# An antibody Fv against a Pseudomonas type II and III secretion system protein

Target, the Pseudomonas type II and III secretion system protein: MRWKIALLLLASASAASVQAADLKFSSAVDFTKMEVLLKDDQGANPDLVHLSVALAPAATERARAISLEALGQPLNLSINGQHISTGTVRSELGGELRITMSRSVAKRLLPTLID

Starting Fv, each chain numbered sequentially: VH: QVQLPESGPRLVKPSETLSLTCSVSGESITSSSNYWTWIRQHPGKGLEWIGNIYYVGTTFYSPSLKTRLTISIDTSKNQFYLRLNSATAADTAVYYCARFQEWKMDGPNDYYYSSVWGQGTTVTVSS VL: DIVMTQSPLSLPVTPGEPASISCRSSQSLLDSDGYNYLDWYLQKPGQSPQLLIYLASNRASGVPDRFSGSGSGTYFTLKISRVEAEDVGVYYCMQSVQYPYTFGQGTKVEIK

Backbone model:
């Protein structure tokens, strides 16, 4: 009896975990252009770092498909194996992204972009 | 100048289906920045969000109406639709269609958000 | 559902004086992206609602700078620095942080 209940909870958890999609990039393969805005005193959150990227065609299609499937749900973003952010998908992602991160995340990520 | 006229029958009998059309002019309905939205306002009351549709057909519905509600889109006619089955007097309201628009922008403001509303159409559910 | 509570529900004003409307939510409107998904609308008599403020503090295009929004989390304020006769109508706050989107009850602003 407990074993059957556990399987049903796993099936429900699988349905719930579909709500938290993952989008993973490798900068060497997936980014064709990268620009970093390290400081903007006029920004709404001036302590944040902004990474603007252009995606390779295959990465663009992957971002588009994942974002459309996950509309209204959390999306976990990772670059080069590092977690960057989690946010609700509010629209389809295209081939150009602006990725916002904390300074501590940026300190870990940015060296990997030029290796 | 985007315009969103609502159209459909003003009088609906109880148990019948309430059906409305929003005709979008001044822009294409297929924008990835837009949520095509229905909102209603009961007589002398405030605003109630009904639901929306994204151009690929994905819909989000108010839980209180979900079992009776269908929102659909026809990109070839540049229109989207509201169907509310099993109408009752409680469905009497002014119905608005609206375009909720969101862009991500570079610079100090990461998001731009706007909405454009139709003029509204009164639907009465009565015997 | 997130319940939005406005205060006051009726606000008689004298032209030229400031006005303030508050909006409280039953849950935080601050999303993980750092934005508060709280908007302010004005419905003038006989008209459709029009957007005044989005994301708590940003004025929509064409909205006069006498309108300002502030707040974070569960408490938000719309201020009119100097009320004009054209500012009469019903003001609504709305949250769009999660479905279903929900409105406050409205604040009717009218001239004394």
């Amino acid at each position: 009896m407990r074993w059957k209940i556990a399987l049903l909870l796993l099936a429900s958890a699988s349905a719930a975990s579909v709500q938290a999609a993952d989008l993973k990039f490798s900068s060497a393969v997936d980014f064709t252009k990268m620009e970093v805005l390290l400081k903007d005193d006029q920004g709404a959150n001036p302590d944040l770092v902004h990474l603007s990227v252009a995606l390779a065609p295959a990465a663009t299609e992957r971002a588009r498909a994942i974002s459309l499937e996950a509309l209204g749900q959390p999306l976990n973003l990772s670059i080069n194996g590092q977690h960057i952010s989690t946010g609700t998908v509010r629209s389809e992602l295209g081939g150009e992204l602006r990725i916002t991160m904390s300074r501590s995340v940026a300190k870990r990520l940015l060296p990997t972009l030029i290796d | 100048q985007v315009q969103l006229p609502e159209s459909g029958p003003r009088l609906v009998k109880p148990s019948e289906t309430l059906s409305l059309t929003c005709s979008v002019s001044g822009e294409s309905i297929t924008s990835s920045s837009n949520y095509w939205t229905w909102i209603r306002q009961h007589p002398g009351k405030g605003l109630e969000w009904i639901g929306n549709i994204y151009y690929v057909g994905t819909t989000f519905y108010s839980p209180s109406l979900k079992t009776r509600l269908t929102i659909s889109i026809d990109t070839s006619k540049n229109q989207f639709y509201l169907r509310l089955n099993s109408a009752t007097a409680a469905d009497t309201a002014v119905y608005y269609c609206a375009r909720f628009q969101e862009w991500k922008m570079d610079g100090p403001n990461d998001y731009y958000y706007s909405s454009v509303w139709g003029q509204g159409t009164t639907v009465t559910v009565s015997s | 559902d997130i319940v939005m509570t406005q205060s006051p529900l009726s606000l008689p004003v004298t032209p030229g004086e400031p006005a303030s409307i508050s909006c409280r939510s039953s849950q935080s409107l601050l999303d993980s992206d750092g934005y508060n998904y709280l908007d302010w609308y004005l419905q003038k008599p006989g008209q459709s609602p029009q957007l005044l403020i989005y994301l708590a503090s940003n004025r929509a295009s064409g909205v006069p700078d006498r309108f300002s929004g502030s707040g974070s989390g569960t408490y938000f304020t719309l201020k009119i620095s100097r009320v004009e006769a054209e500012d009469v109508g019903v003001y609504y706050c709305m949250q769009s942080v999660q479905y279903p989107y929900t409105f406050g009850q409205g604040t009717k602003v009218e001239i004394k």

All structures and binding outcomes described here were predicted by computation rather than measured.

## 1. VH Gly107→Ile

The model indicated that VH Gly107→Ile, in CDR-H3, left the interface about as strong as before. The glycine backbone had hydrogen-bonded to target Arg98, whereas isoleucine packed against Arg98 and Ser52. The pose shifted, and the VL Gly34 backbone gained a hydrogen bond to target Asn45. The exchange apparently balanced out, and the starting design remained the baseline.

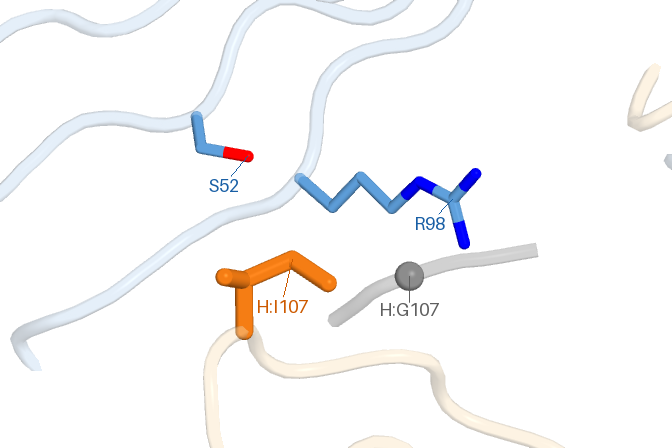
VH Gly107→Ile near target Ser52 and Arg98, the old binder overlaid on the new pose, with old side chains gray, new ones orange and target residues blue. Only one of the repeated predictions is pictured each time, with dashes for its possible hydrogen bonds; only those that persist from model to model count as bonds in the text.

## 2. VH Phe60→Leu, VH Pro108→Ala, VL Tyr37→Trp

VH Phe60→Leu, VH Pro108→Ala and VL Tyr37→Trp together were predicted to diminish binding greatly. Phe60 in CDR-H2 had rested on target Leu71 and Gly72, Tyr37 in CDR-L1 had lain against Arg90, and Pro108 had grazed Asp40. The candidate could not be placed reliably. Altering two aromatic contacts may have spoiled the fit, but no single change could be blamed.

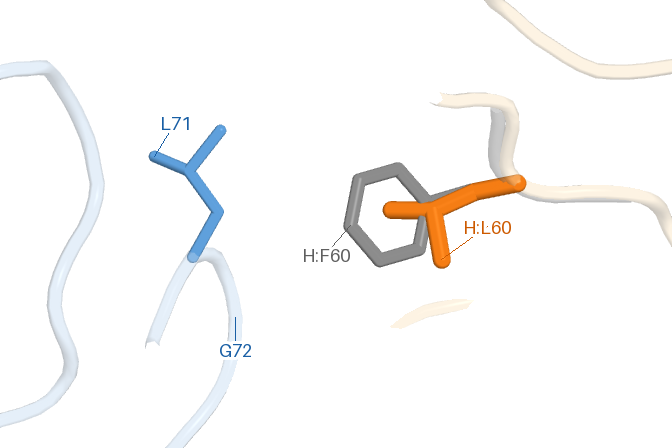
VH Phe60→Leu beside target Leu71 and Gly72, overlaid on the earlier pose.

## 3. VH Tyr54→Leu, VH Asp106→Gln, VH Pro108→Thr

For the candidate with VH Tyr54→Leu, Asp106→Gln and Pro108→Thr, the computed result was a large loss against the baseline. No dependable pose emerged. Tyr54 in CDR-H2 had packed against target Leu68, Leu71 and Glu92 and hydrogen-bonded to the Glu92 backbone, while the other two residues had made little contact. Leucine lacks both ring and hydroxyl, making it the likeliest cause, though an unproven one.

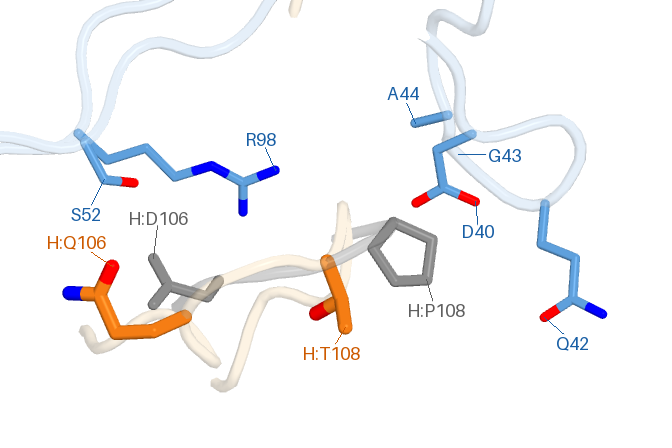
VH Asp106→Gln and Pro108→Thr overlaid on the earlier pose, with target Asp40, Gln42, Gly43, Ala44, Ser52 and Arg98.

## 4. VH Asp106→Val, VL Asp33→Gln, VL Tyr37→Met

Introduced together, VH Asp106→Val, VL Asp33→Gln and VL Tyr37→Met lowered the predicted affinity. Neither aspartate had held a steady contact, but Val106 reached target Arg2 and Trp3, and Gln33 reached Thr100. Met37, however, only brushed Arg90, where tyrosine had packed. The salt bridge to Arg90 also passed from VL Asp31 to VH Glu102. Disturbing this arginine's surroundings may have outweighed the new contacts.

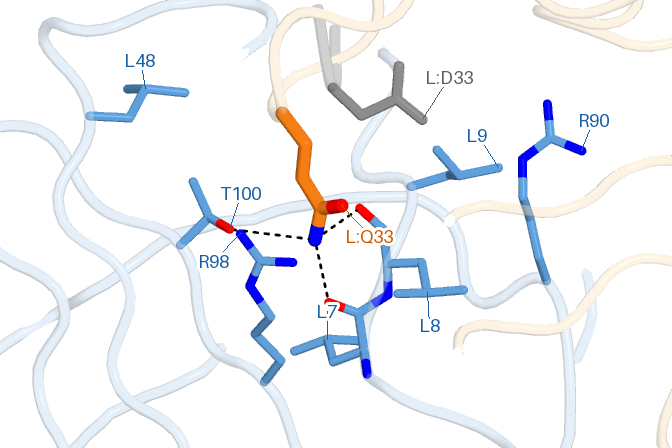
VL Asp33→Gln, with target residues including Leu48, Arg90, Arg98 and Thr100.

## 5. VH Ser32→Val, VH Pro108→Ile, VH Asp110→Asn

Modelled binding after VH Ser32→Val, Pro108→Ile and Asp110→Asn was worse than that of the baseline. In CDR-H1, serine had lightly touched target Ser91 and Glu92, and valine packed on Glu92 in a shifted pose. Ile108 lost proline's faint contact with Asp40, and position 110 stayed unengaged. These contacts did not clearly explain the decline.

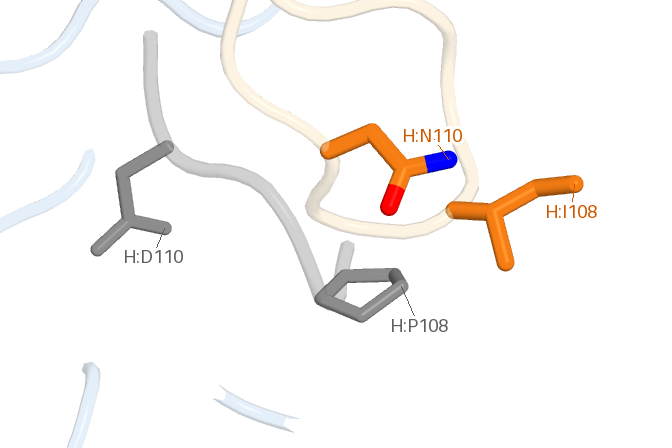
VH Pro108→Ile and Asp110→Asn, the old binder overlaid on the new pose, with no target residue close enough to draw.

## 6. VH Tyr54→Arg, VH Glu102→Gly, VL Asp31→His

According to the model, VH Tyr54→Arg, VH Glu102→Gly and VL Asp31→His severely weakened the interface. No trustworthy pose was found. The changes removed the ring against target Leu68 and Leu71, the CDR-H3 side chain against Arg90, and the CDR-L1 carboxylate paired with that arginine. Any of these losses could have mattered.

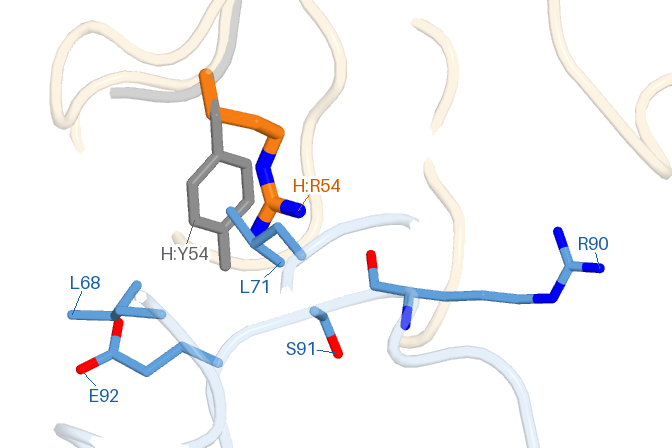
VH Tyr54→Arg overlaid on the earlier pose, with target Leu68, Leu71, Arg90, Ser91 and Glu92.

## 7. VH Tyr113→Arg

By prediction, VH Tyr113→Arg likely had little effect on binding. Neither residue at this CDR-H3 position made steady contact with the target. VH Glu102 ceased to pack on target Arg90, at no evident cost, and the baseline was retained.

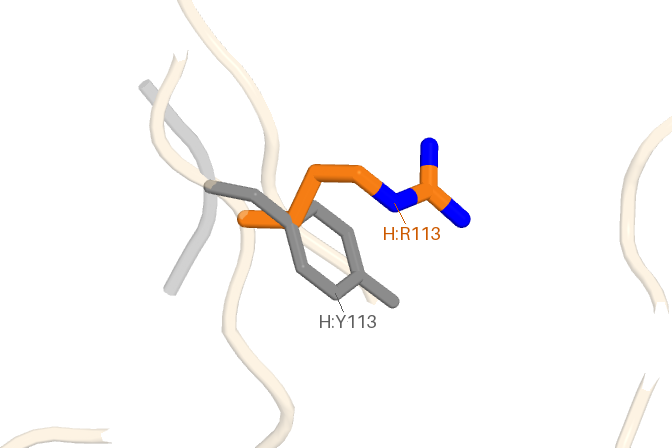
VH Tyr113→Arg, with no target residue close enough to draw.

## 8. VH Tyr55→Glu

Binding was computed for VH Tyr55→Glu, and it fell far below the baseline. This CDR-H2 tyrosine had hydrogen-bonded to target Glu92, and the candidate had no convincing pose. Replacing a hydrogen-bond donor with a carboxylate probably both broke the bond and brought like charges together.

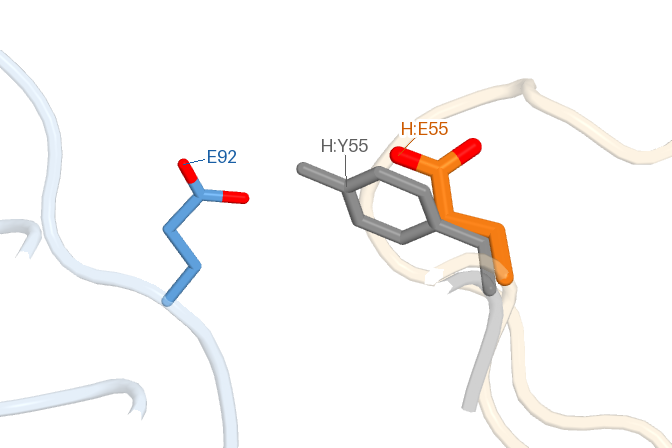
VH Tyr55→Glu beside target Glu92, overlaid on the earlier pose.

## 9. VH Ser32→Leu

On its own, VH Ser32→Leu gave a sharply compromised predicted affinity. Serine had just reached target Ser91 and Glu92, and with leucine the binding arrangement became uncertain. Together with the valine candidate, this suggested that larger nonpolar side chains fitted poorly beside the charged Glu92.

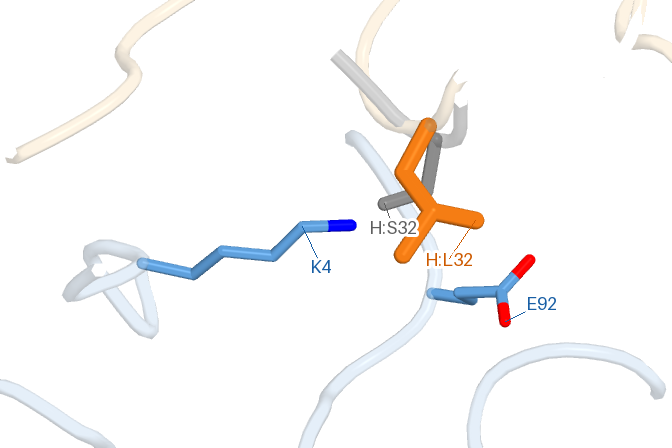
VH Ser32→Leu, with target Lys4 and Glu92.

## 10. VH Tyr112→Glu

Predicted binding after VH Tyr112→Glu was on par with the baseline. Neither side chain engaged the target steadily, which probably explained why a substitution so costly at VH position 55 was tolerated in this part of CDR-H3. The change was not kept.

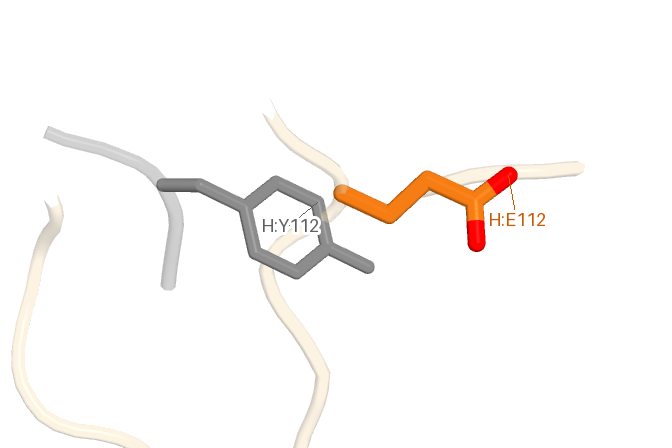
VH Tyr112→Glu, the old binder overlaid on the new pose, with no target residue close enough to draw.

## 11. VH Glu102→Val, VL Asp31→Glu, VL Val97→Tyr

In the model, VH Glu102→Val, VL Asp31→Glu and VL Val97→Tyr strengthened the interface. In a shifted pose, Glu31 preserved the salt bridge to target Arg90, packed on Gly87 and hydrogen-bonded to the backbone and side chain of Thr88, plausibly through its longer reach. Val102 packed on Ser91 as well as Arg90. In CDR-L3, Tyr97 formed a backbone hydrogen bond to Arg90, which valine had scarcely touched. Their separate contributions were unresolved, and all three entered the new baseline.

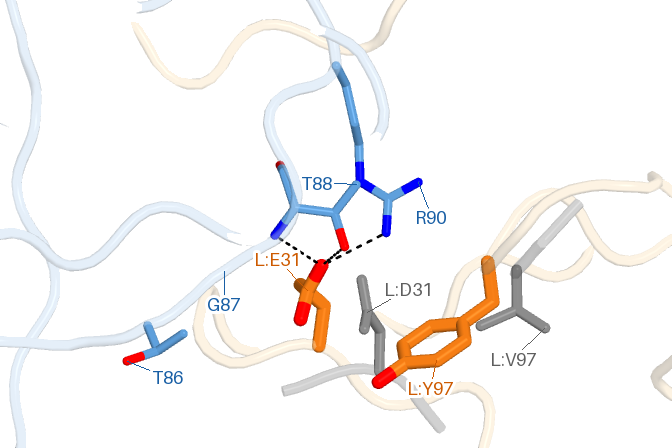
VL Asp31→Glu and Val97→Tyr, with target Thr86, Gly87, Thr88 and Arg90.

## 12. VH Phe60→Leu, VH Asp106→Ser, VL Gly34→Leu

The prediction for VH Phe60→Leu, VH Asp106→Ser and VL Gly34→Leu was that binding likely diminished steeply. The pose could not be established. In the baseline, Phe60 covered target Leu71 and Gly72, Asp106 skimmed Glu96, Leu97 and Arg98, and the Gly34 backbone hydrogen-bonded to Asn45. Losing the ring, as in candidate 2, may have hurt, as may constraining a flexible CDR-L1 glycine.

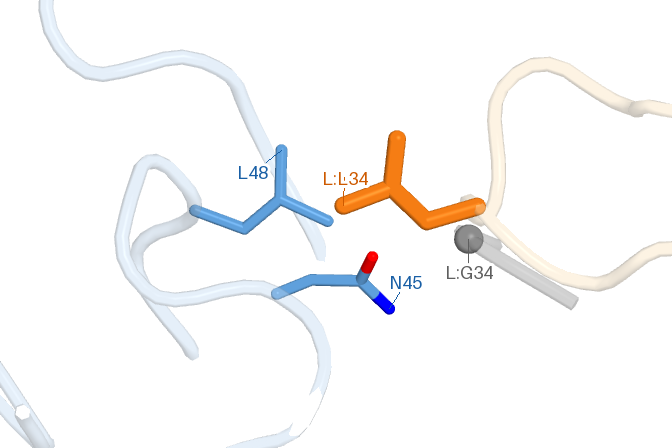
VL Gly34→Leu overlaid on the earlier pose, with target Asn45 and Leu48.

## 13. VH Tyr35→Trp

When binding was modelled for VH Tyr35→Trp, in CDR-H1, the result was a gain over the baseline. Tyrosine had hydrogen-bonded to the backbone of target Arg90. Tryptophan retained that bond and also packed on Leu71, although VH Val102 lost its packing on Arg90. The indole seemed to suit this spot by combining a hydrogen-bond donor with a broader nonpolar face. This candidate became the baseline.

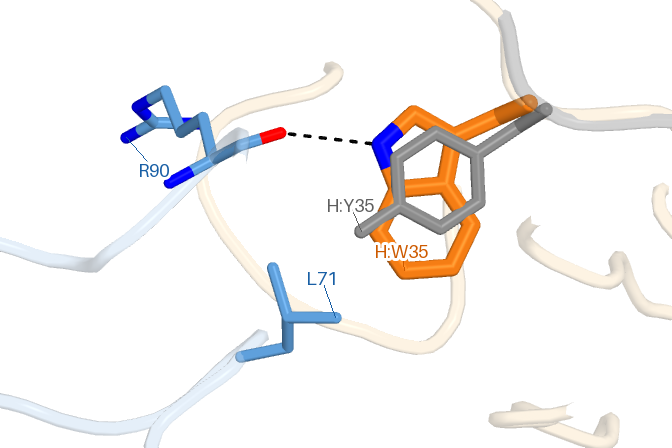
VH Tyr35→Trp, with target Leu71 and Arg90.

## 14. VH Tyr55→Phe, VH Thr58→Ser, VL Asp33→Asn

Combined, VH Tyr55→Phe, VH Thr58→Ser and VL Asp33→Asn gave a much poorer computed affinity. Phe55, lacking the hydroxyl, lost the hydrogen bond to target Glu92. Ser58, lacking threonine's methyl, only grazed Leu71. Asn33 packed on Thr100, where aspartate had brushed Leu48 and Thr100. The result agreed with candidate 8 in suggesting that the hydroxyl mattered, without isolating it.

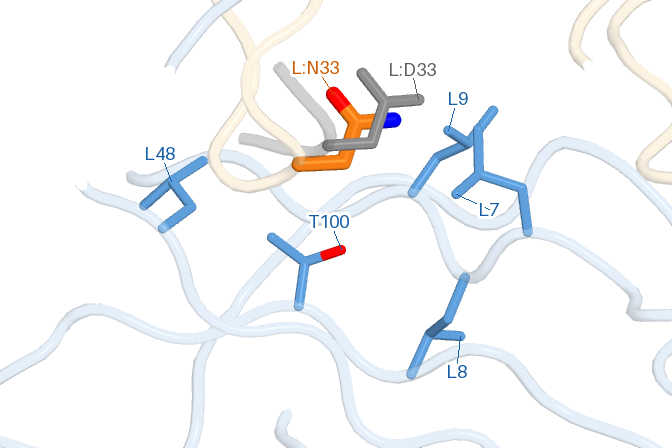
VL Asp33→Asn, with target Leu7, Leu8, Leu9, Leu48 and Thr100.

## 15. VH Thr58→Ile

After VH Thr58→Ile, binding was expected to be worse than the baseline's. Threonine had packed on target Leu71, but isoleucine touched Leu68 and Leu71 only lightly. Neighbouring VH Val56 lost its packing on Leu68, although VH Val102 regained Arg90. Even beside two leucines, a larger hydrophobic residue apparently unsettled the fit of CDR-H2, and threonine stayed.

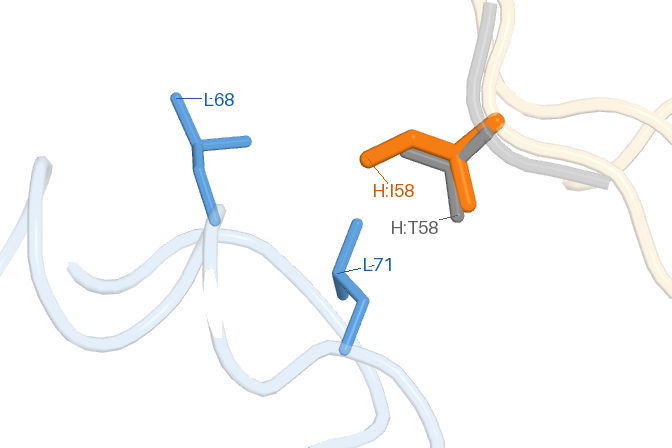
VH Thr58→Ile, with target Leu68 and Leu71.

## What the target wants from a binder

The best design was candidate 13, carrying VH Tyr35→Trp, VH Glu102→Val, VL Asp31→Glu and VL Val97→Tyr. It was predicted to bind far better than the starting Fv, with moderate confidence in its interface.

Final Fv: VH: QVQLPESGPRLVKPSETLSLTCSVSGESITSSSNWWTWIRQHPGKGLEWIGNIYYVGTTFYSPSLKTRLTISIDTSKNQFYLRLNSATAADTAVYYCARFQVWKMDGPNDYYYSSVWGQGTTVTVSS VL: DIVMTQSPLSLPVTPGEPASISCRSSQSLLESDGYNYLDWYLQKPGQSPQLLIYLASNRASGVPDRFSGSGSGTYFTLKISRVEAEDVGVYYCMQSYQYPYTFGQGTKVEIK

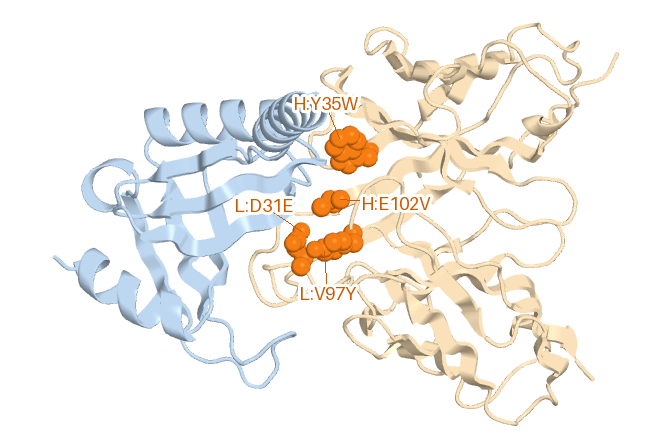
The final complex, with the target pale blue, the binder pale orange and side chains that differ from the start as orange spheres.

Around target Arg90, the predictions favored a carboxylate at VL Glu31, an aromatic ring at VL Tyr37, and backbone hydrogen bonds from VL Ser96 and Tyr97. VH Trp35 linked this polar site to Leu71. The patch formed by target Leu68, Leu71 and Gly72 was best served by aromatic VH Tyr54 and Phe60 alongside compact Val56 and Thr58. Beside target Glu92, the favored residues were a hydrogen-bond donor, VH Tyr55, and a small polar one, VH Ser32.

The predictions argued against an acid facing Glu92, nonpolar bulk at VH 32, and either enlarging or trimming VH Thr58. Candidates replacing VH Tyr54, VH Phe60 or VL Tyr37 also fared poorly, though always with other changes present. The single changes at VH 107, 112 and 113 were tolerated but brought no predicted benefit.